The target was a transferrin-binding protein-like solute binding protein from an unclassified Mesorhizobium, possibly a single domain of it.

Target sequence: MTATVDGKPWAASFAQGTTLDVGGKPVLNLSGTQQGSPTMTFNAMLALKKPGDYVGAYQFGGGFPGNAGNFNILDSGAMVGHVRFKTGEVVIDKYDAATNTVSGHFSASGKDDDGKESVVKDGAFSGILVGPQ

Starting nanobody, numbered sequentially like the target: QVQLVESGGGLVQPGGSLRLSCAASGITFVIHDMGWYRQAPGKQRELVARSFNAVNTDYADSVKGRFTISRDNDKSTVYLQMNSLKPEDTAVYYCNILYFDIEEGDARGSWGQGTQVTVSS

Predicted structure:
């Protein structure tokens, strides 16, 4: 999983898709984490139409139980950067049933805790395993 | 807010072992990662270990090979097995979680109140 975050390259050390049932609603949590100091995480909670139905476009801005997402920066466990996505989308282009993986692209924007606009663009992911946590 | 319950601290001799536990509970949430930080008197809080999932972890160089983080997602609990303890491991150990708060619709962080680990000869 890779993107450009506020004009700087970001690359996840690992990414994962977690399927959940939240109050009877099927959800895919798609996340990528760049390990290090600081730790930088992209997260998207995607409302599925039904379990196992991944391919599609997931617009941000509705909040949960709709689609929700954020980008977080942790330094020594403290959240020193936080953006709740207000616009943008995750597009899952492909589901590979043989490997149980998803691939696609994303973009997002929102304001950080100081009210400053933050932009995630050129988001891409390939072959992310999905499954229960 | 998510509540964190820490246990397993105490006094131990050099070369001894302790196992810390931290259980998360409270409102409806999804855990992203859990970890342990420590703070000795007059020092900044530092990473000890952080578990992102079953295979992806982060360790401070000073604890590699001695400490092992593990996680039970079904119980929303993280463990820290601390072996070959040294006097320099003496600190308050804090549990930390990054989670998605379902009602808030956003990511949150939370800290435990800390557990004292004392390694003295």

Every structure and every effect on binding described here was computed by modelling and scoring the interface, and none was measured.

The first candidate put aspartate in place of Phe52 in the binder's CDR2, and it ranked far worse than the starting design. The phenylalanine ring had rested against target Phe14, Thr33, Gln35 and Thr39, whereas aspartate reached only Phe14. Binder Asn56 also lost touch with Phe14. A small charged group was probably a poor substitute for a broad ring on this uncharged patch, and the start remained the working design.

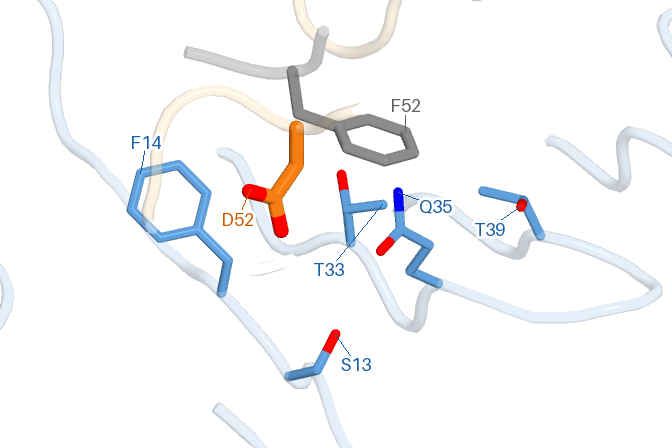
Aspartate in place of Phe52 beside target Phe14, Thr33, Gln35 and Thr39, with the old side chain gray, the new one orange and target residues blue. Only one of the repeated predictions is pictured each time, with dashes for its possible hydrogen bonds; some don't hold up in repeat predictions, and the text doesn't count them.

Glutamate in place of Arg50 in CDR2, together with phenylalanine in place of Arg108 in CDR3, was far inferior by the score. Position 50 went from grazing target Leu74 to grazing Thr39, and position 108 only brushed target Met79 with either side chain. Such faint contacts did not explain the drop. The pair made the binder considerably more negative, which may have mattered, but neither swap could be blamed alone.

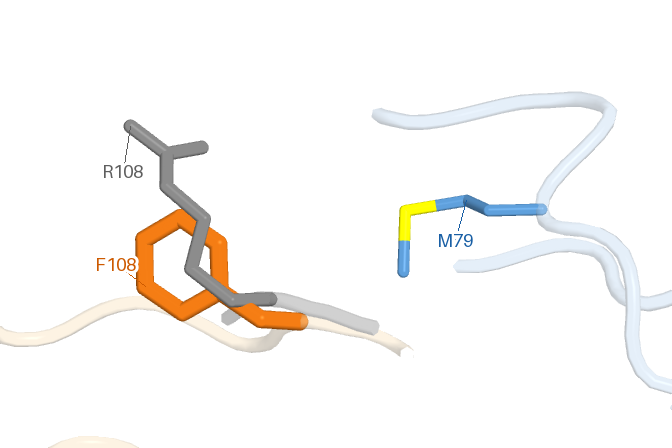
Phenylalanine in place of Arg108, near target Met79.

Serine in place of Asp58 in CDR2 and glutamate in place of Asp106 in CDR3 were together computed to be strongly unfavorable. Serine gave up a marginal contact with target Gln35. Glutamate kept the hydrogen bond to target His82 and formed a salt bridge with Arg84, though it no longer lay against the histidine. An attractive new charge pair was not enough to carry this combination.

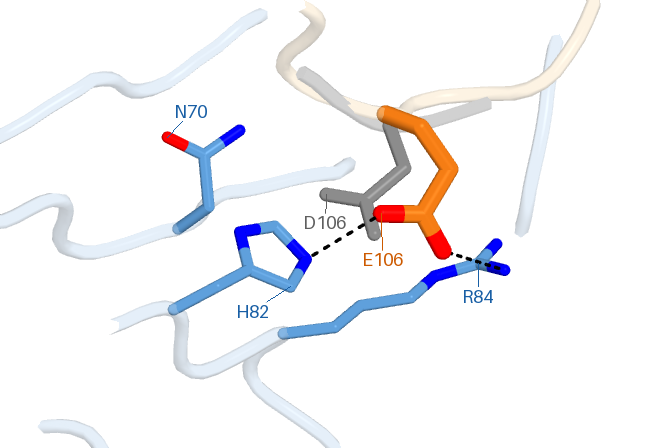
Glutamate in place of Asp106, with target Asn70, His82 and Arg84.

Phenylalanine in place of Asp58, on its own, underperformed in silico. Like the aspartate, the ring only skimmed target Gln35, while binder Arg50 gained a hydrogen bond to target Thr39. The likely problem was a large hydrophobic group with little surface to cover, at a site better suited to a polar side chain.

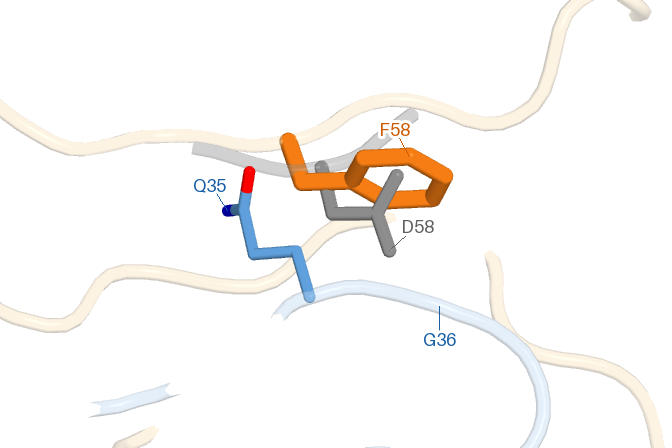
Phenylalanine in place of Asp58, near target Gln35 and Gly36.

With tyrosine in place of Ala107 in CDR3, the candidate ranked about level with the working design. Alanine had made glancing contact with target Asn70, Asn72, Met79 and His82. Tyrosine settled against Asn43 and Asn70 and hydrogen-bonded to Asn29. The site evidently had room for a ring, but the added contacts brought no predicted advantage, and alanine stayed.

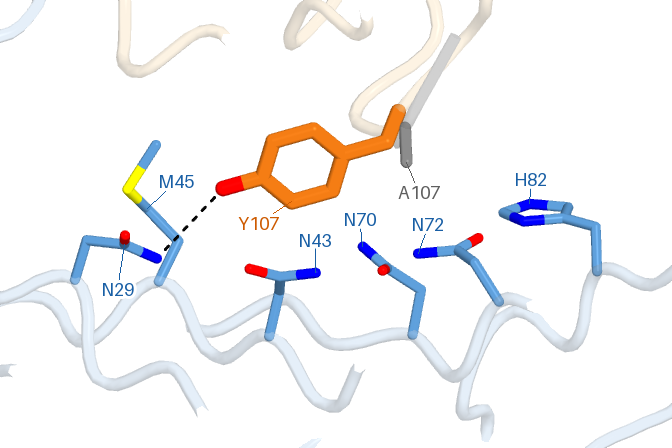
Tyrosine in place of Ala107, among target Asn29, Asn43, Asn70, Asn72 and His82.

Phenylalanine in place of Ile102 in CDR3 was predicted to bind more tightly. Isoleucine had contacted target Val22 and Phe64, and the ring kept both while extending to Met45. These side chains form a hydrophobic patch, which the larger, flatter residue plausibly covered better. Elsewhere, binder Asn96 came to rest against target Gly77, and binder His32 lost its hydrogen bond to target Asn43. This candidate became the working design.

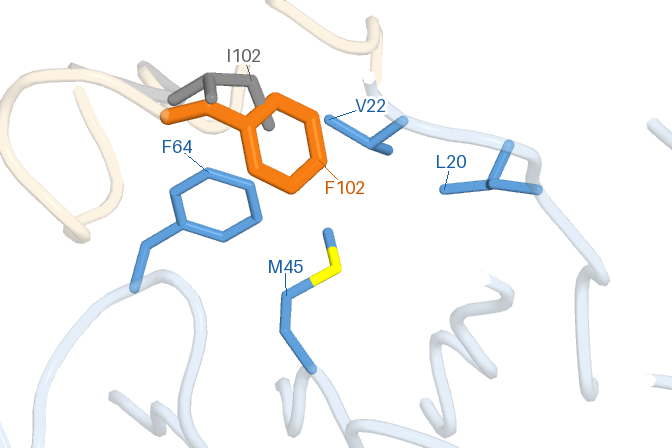
Phenylalanine in place of Ile102, with target Leu20, Val22, Met45 and Phe64.

Glutamate in place of Asp106, now the only swap on the Phe102 design, ranked far worse. It again kept the hydrogen bond to target His82 and added a salt bridge to Arg84. Over in CDR2, however, binder Asn53 lost all contact with target Gln16, including its hydrogen bond. One possible reading is that fitting the longer side chain shifted the binder, so that a local gain came at a cost elsewhere.

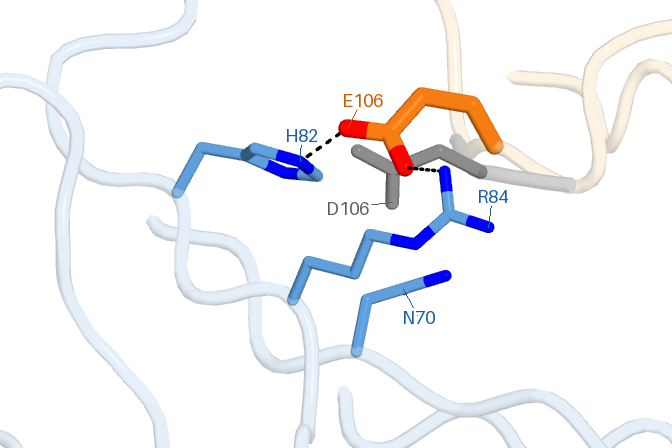
Glutamate in place of Asp106 as a single swap, beside target Asn70, His82 and Arg84.

A candidate with isoleucine in place of Phe52 was predicted to bind much more weakly. Isoleucine still touched target Phe14, Thr33 and Gln35 but missed Thr39, and neighboring binder Asn53 traded its hydrogen bond to target Gln16 for one to Ser31. Since both a charged and an aliphatic replacement had fared badly, the site seemed to need the breadth and flatness of the ring, beyond simple hydrophobicity.

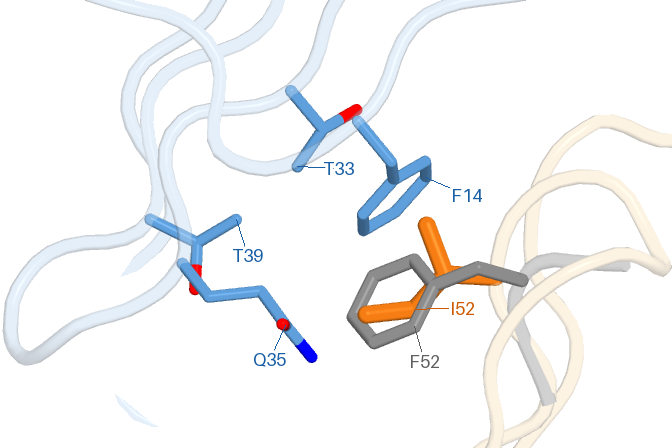
Isoleucine in place of Phe52, with target Phe14, Thr33, Gln35 and Thr39.

Alanine in place of Asn96, at the base of CDR3, was computed to be highly unfavorable. The asparagine had sat against target Gly77 and hydrogen-bonded to its backbone, which a methyl side chain cannot do. The variant could not be placed reliably on the target, so its contacts were unknown. Asn96 may have anchored this target loop, supported the shape of CDR3, or both.

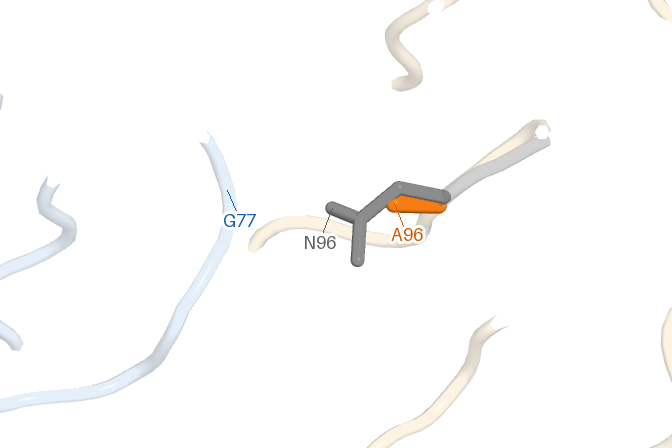
Alanine in place of Asn96 near target Gly77, with the variant laid onto the earlier design's pose.

Tryptophan in place of Asp106, combined with proline in place of Ala107, underperformed by a wide margin in silico. Tryptophan lay against target His82 and Arg84 but lacked the hydrogen bond to His82. Proline spread from target Asn70 to Asn72, Met79 and His82, while binder His32 drew away from target Asn43. The missing bond, the added bulk or proline's constraint on the backbone could each have outweighed the wider contact.

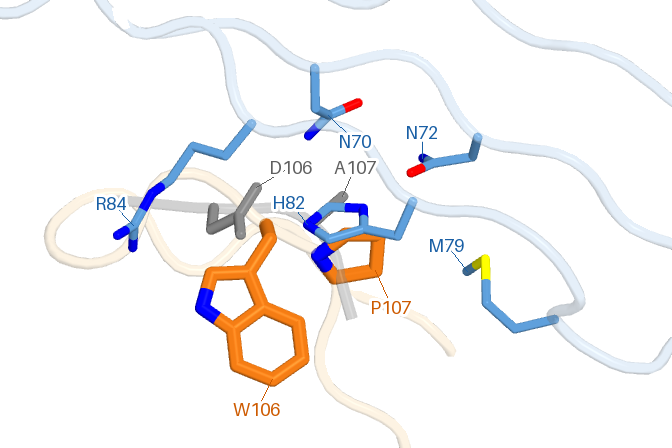
Tryptophan in place of Asp106 and proline in place of Ala107, with target Asn70, Asn72, Met79, His82 and Arg84.

The next candidate carried alanine in place of Val30 in CDR1 and glutamate in place of Phe100 in CDR3, and it was far inferior by the score. Valine had touched target Leu20, and phenylalanine had covered Met45 and Ala68. The variant's position on the target was too uncertain to read new contacts. Shrinking one hydrophobic side chain and replacing another with a charge probably undermined this nonpolar region, though the two effects could not be separated.

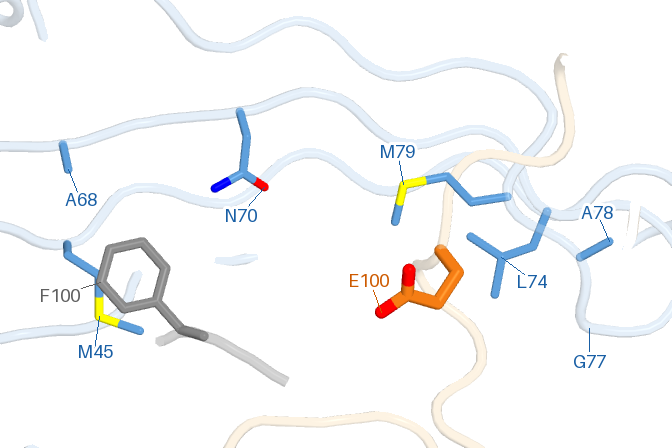
Glutamate in place of Phe100 near target Met45, Ala68 and Leu74, with the variant laid onto the earlier design's pose.

Histidine in place of Asn53 in CDR2 ranked worse. Both residues lay against target Gln16 and hydrogen-bonded to it, so the contacts offered no clear explanation. The compact amide may simply have fitted more comfortably than the ring.

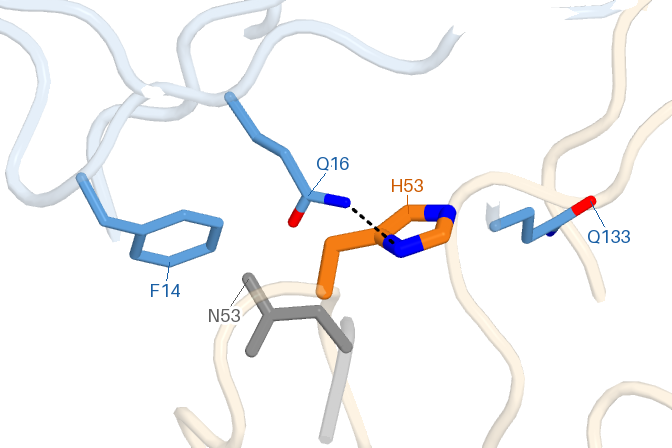
Histidine in place of Asn53, with target Phe14, Gln16 and Gln133.

Pairing glycine in place of Asp58 with tyrosine in place of Phe102 gave a candidate predicted to bind far more weakly. In the working design, Asp58 hydrogen-bonded to target Gln35, and glycine lost that bond. Tyrosine kept target Val22, Met45 and Phe64 and added Val27. Binder His32 regained its bond to target Asn43, but binder Asn96 let go of target Gly77 entirely. The lost bonds, a looser CDR2 or a hydroxyl in a nonpolar patch might each have contributed.

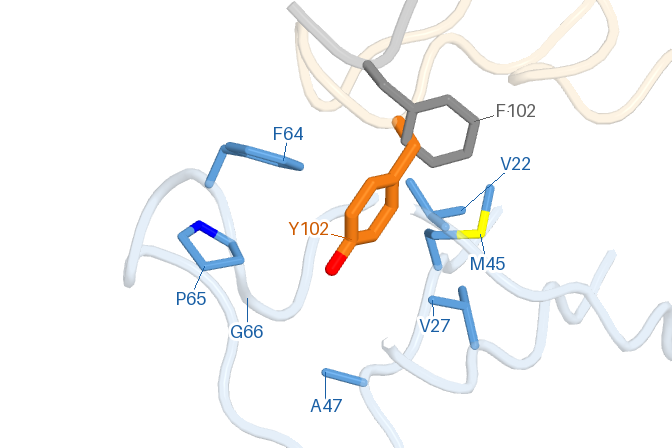
Tyrosine in place of Phe102, among target Val22, Val27, Met45 and Phe64.

Valine in place of Asp106 was computed to be unfavorable, though less severely than glutamate had been. It touched target His82 and Arg84 but could not form aspartate's side-chain hydrogen bond, and a new bond from the backbone of binder Ala107 to His82 did not make up the difference. Taken together, the variants at position 106 suggested that short length mattered along with the ability to hydrogen-bond.

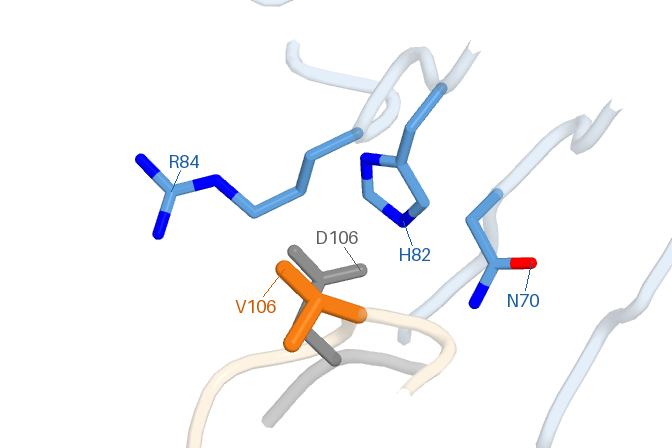
Valine in place of Asp106, beside target Asn70, His82 and Arg84.

Leucine in place of Val30 and isoleucine in place of Asp33, both in CDR1, together outperformed the working design in silico. Leucine kept valine's contact with target Leu20 and reached on to Asn29 and Met45. Asp33 had no stable partner, and isoleucine only grazed target Thr41 and Leu74. Binder Arg50 gained a hydrogen bond to target Thr39, while binder Phe52 and Phe102 released Thr39 and Met45, respectively. Fuller hydrophobic coverage or removal of an unpartnered charge could have explained the gain. Both swaps were carried into the new working design.

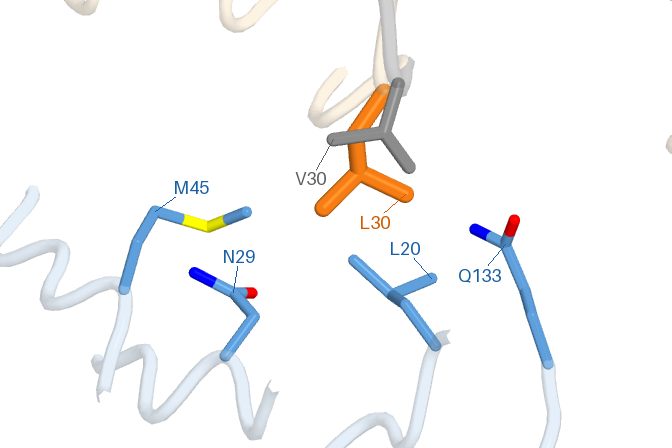
Leucine in place of Val30, with target Leu20, Asn29, Met45 and Gln133.

Histidine in place of Arg50 was inferior by the score. Arginine had hydrogen-bonded to target Thr39, which the shorter histidine scarcely reached. Binder Asp58 also lost its bond to target Gln35, and the contact with target Met45 passed from binder Leu30 to Phe102. Arginine's long reach probably helped maintain the polar contacts of CDR2.

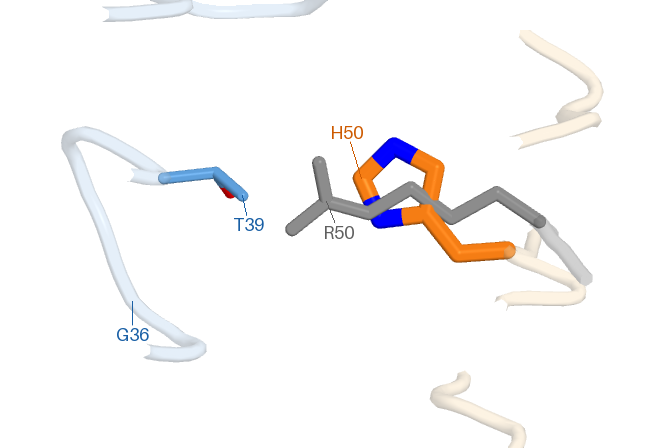
Histidine in place of Arg50, near target Gly36 and Thr39.

Tyrosine in place of Leu30 was computed to be roughly neutral. It retained target Leu20, Asn29 and Met45, added Thr18 and Gln133, and hydrogen-bonded to Thr18. As at position 107, a larger footprint did not raise the ranking, perhaps because the added polar partners would be equally well served by water. Leucine was kept.

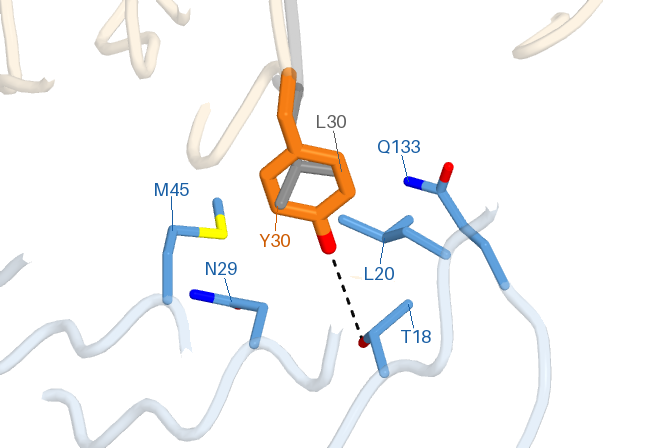
Tyrosine in place of Leu30, with target Thr18, Leu20, Asn29, Met45 and Gln133.

The best design overall therefore had leucine in place of Val30, isoleucine in place of Asp33 and phenylalanine in place of Ile102. It ranked far better than the start, and its interface was predicted with confidence.

Final sequence: QVQLVESGGGLVQPGGSLRLSCAASGITFLIHIMGWYRQAPGKQRELVARSFNAVNTDYADSVKGRFTISRDNDKSTVYLQMNSLKPEDTAVYYCNILYFDFEEGDARGSWGQGTQVTVSS

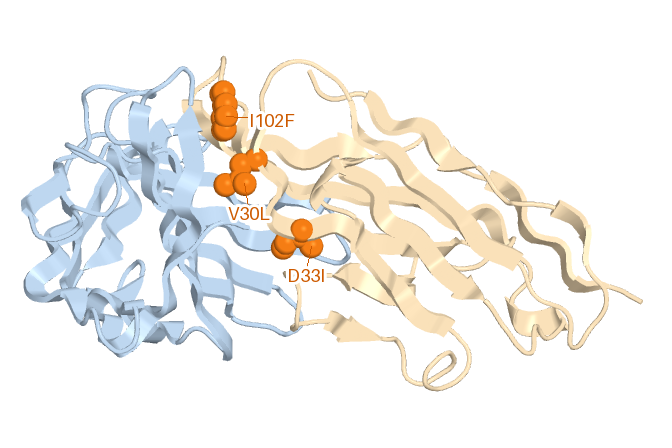
The final complex, with the target pale blue, the binder pale orange and the side chains that differ from the start as orange spheres.

For this target, the predictions favored generous hydrophobic coverage of its Leu20, Val22, Met45, Phe64 and Ala68. The binder supplied this through phenylalanines at 100 and 102 and leucine at 30, where tyrosine did about as well. Leu30 was favored together with Ile33, and their separate contributions remained unknown. A second patch, formed by target Phe14, Thr33 and Gln35, called for the aromatic ring of binder Phe52.

Around these patches, the predictions favored polar side chains of particular lengths: binder Arg50 for target Thr39, Asn53 for Gln16, Asp58 for Gln35, Asn96 for the backbone of Gly77, and Asp106 for His82 beside Arg84. Binder Tyr37 and Trp111 at target Gly77, Leu98 at Leu74 and the backbone of Glu104 at Arg84 also held the modelled interface, but were never varied.

The predictions argued against losing the ring at binder position 52, putting charge on the nonpolar patches, trimming Asn96, and lengthening Asp106, even to gain a salt bridge. Extra contacts alone, as with tyrosine at 30 or 107, were not enough to improve predicted binding.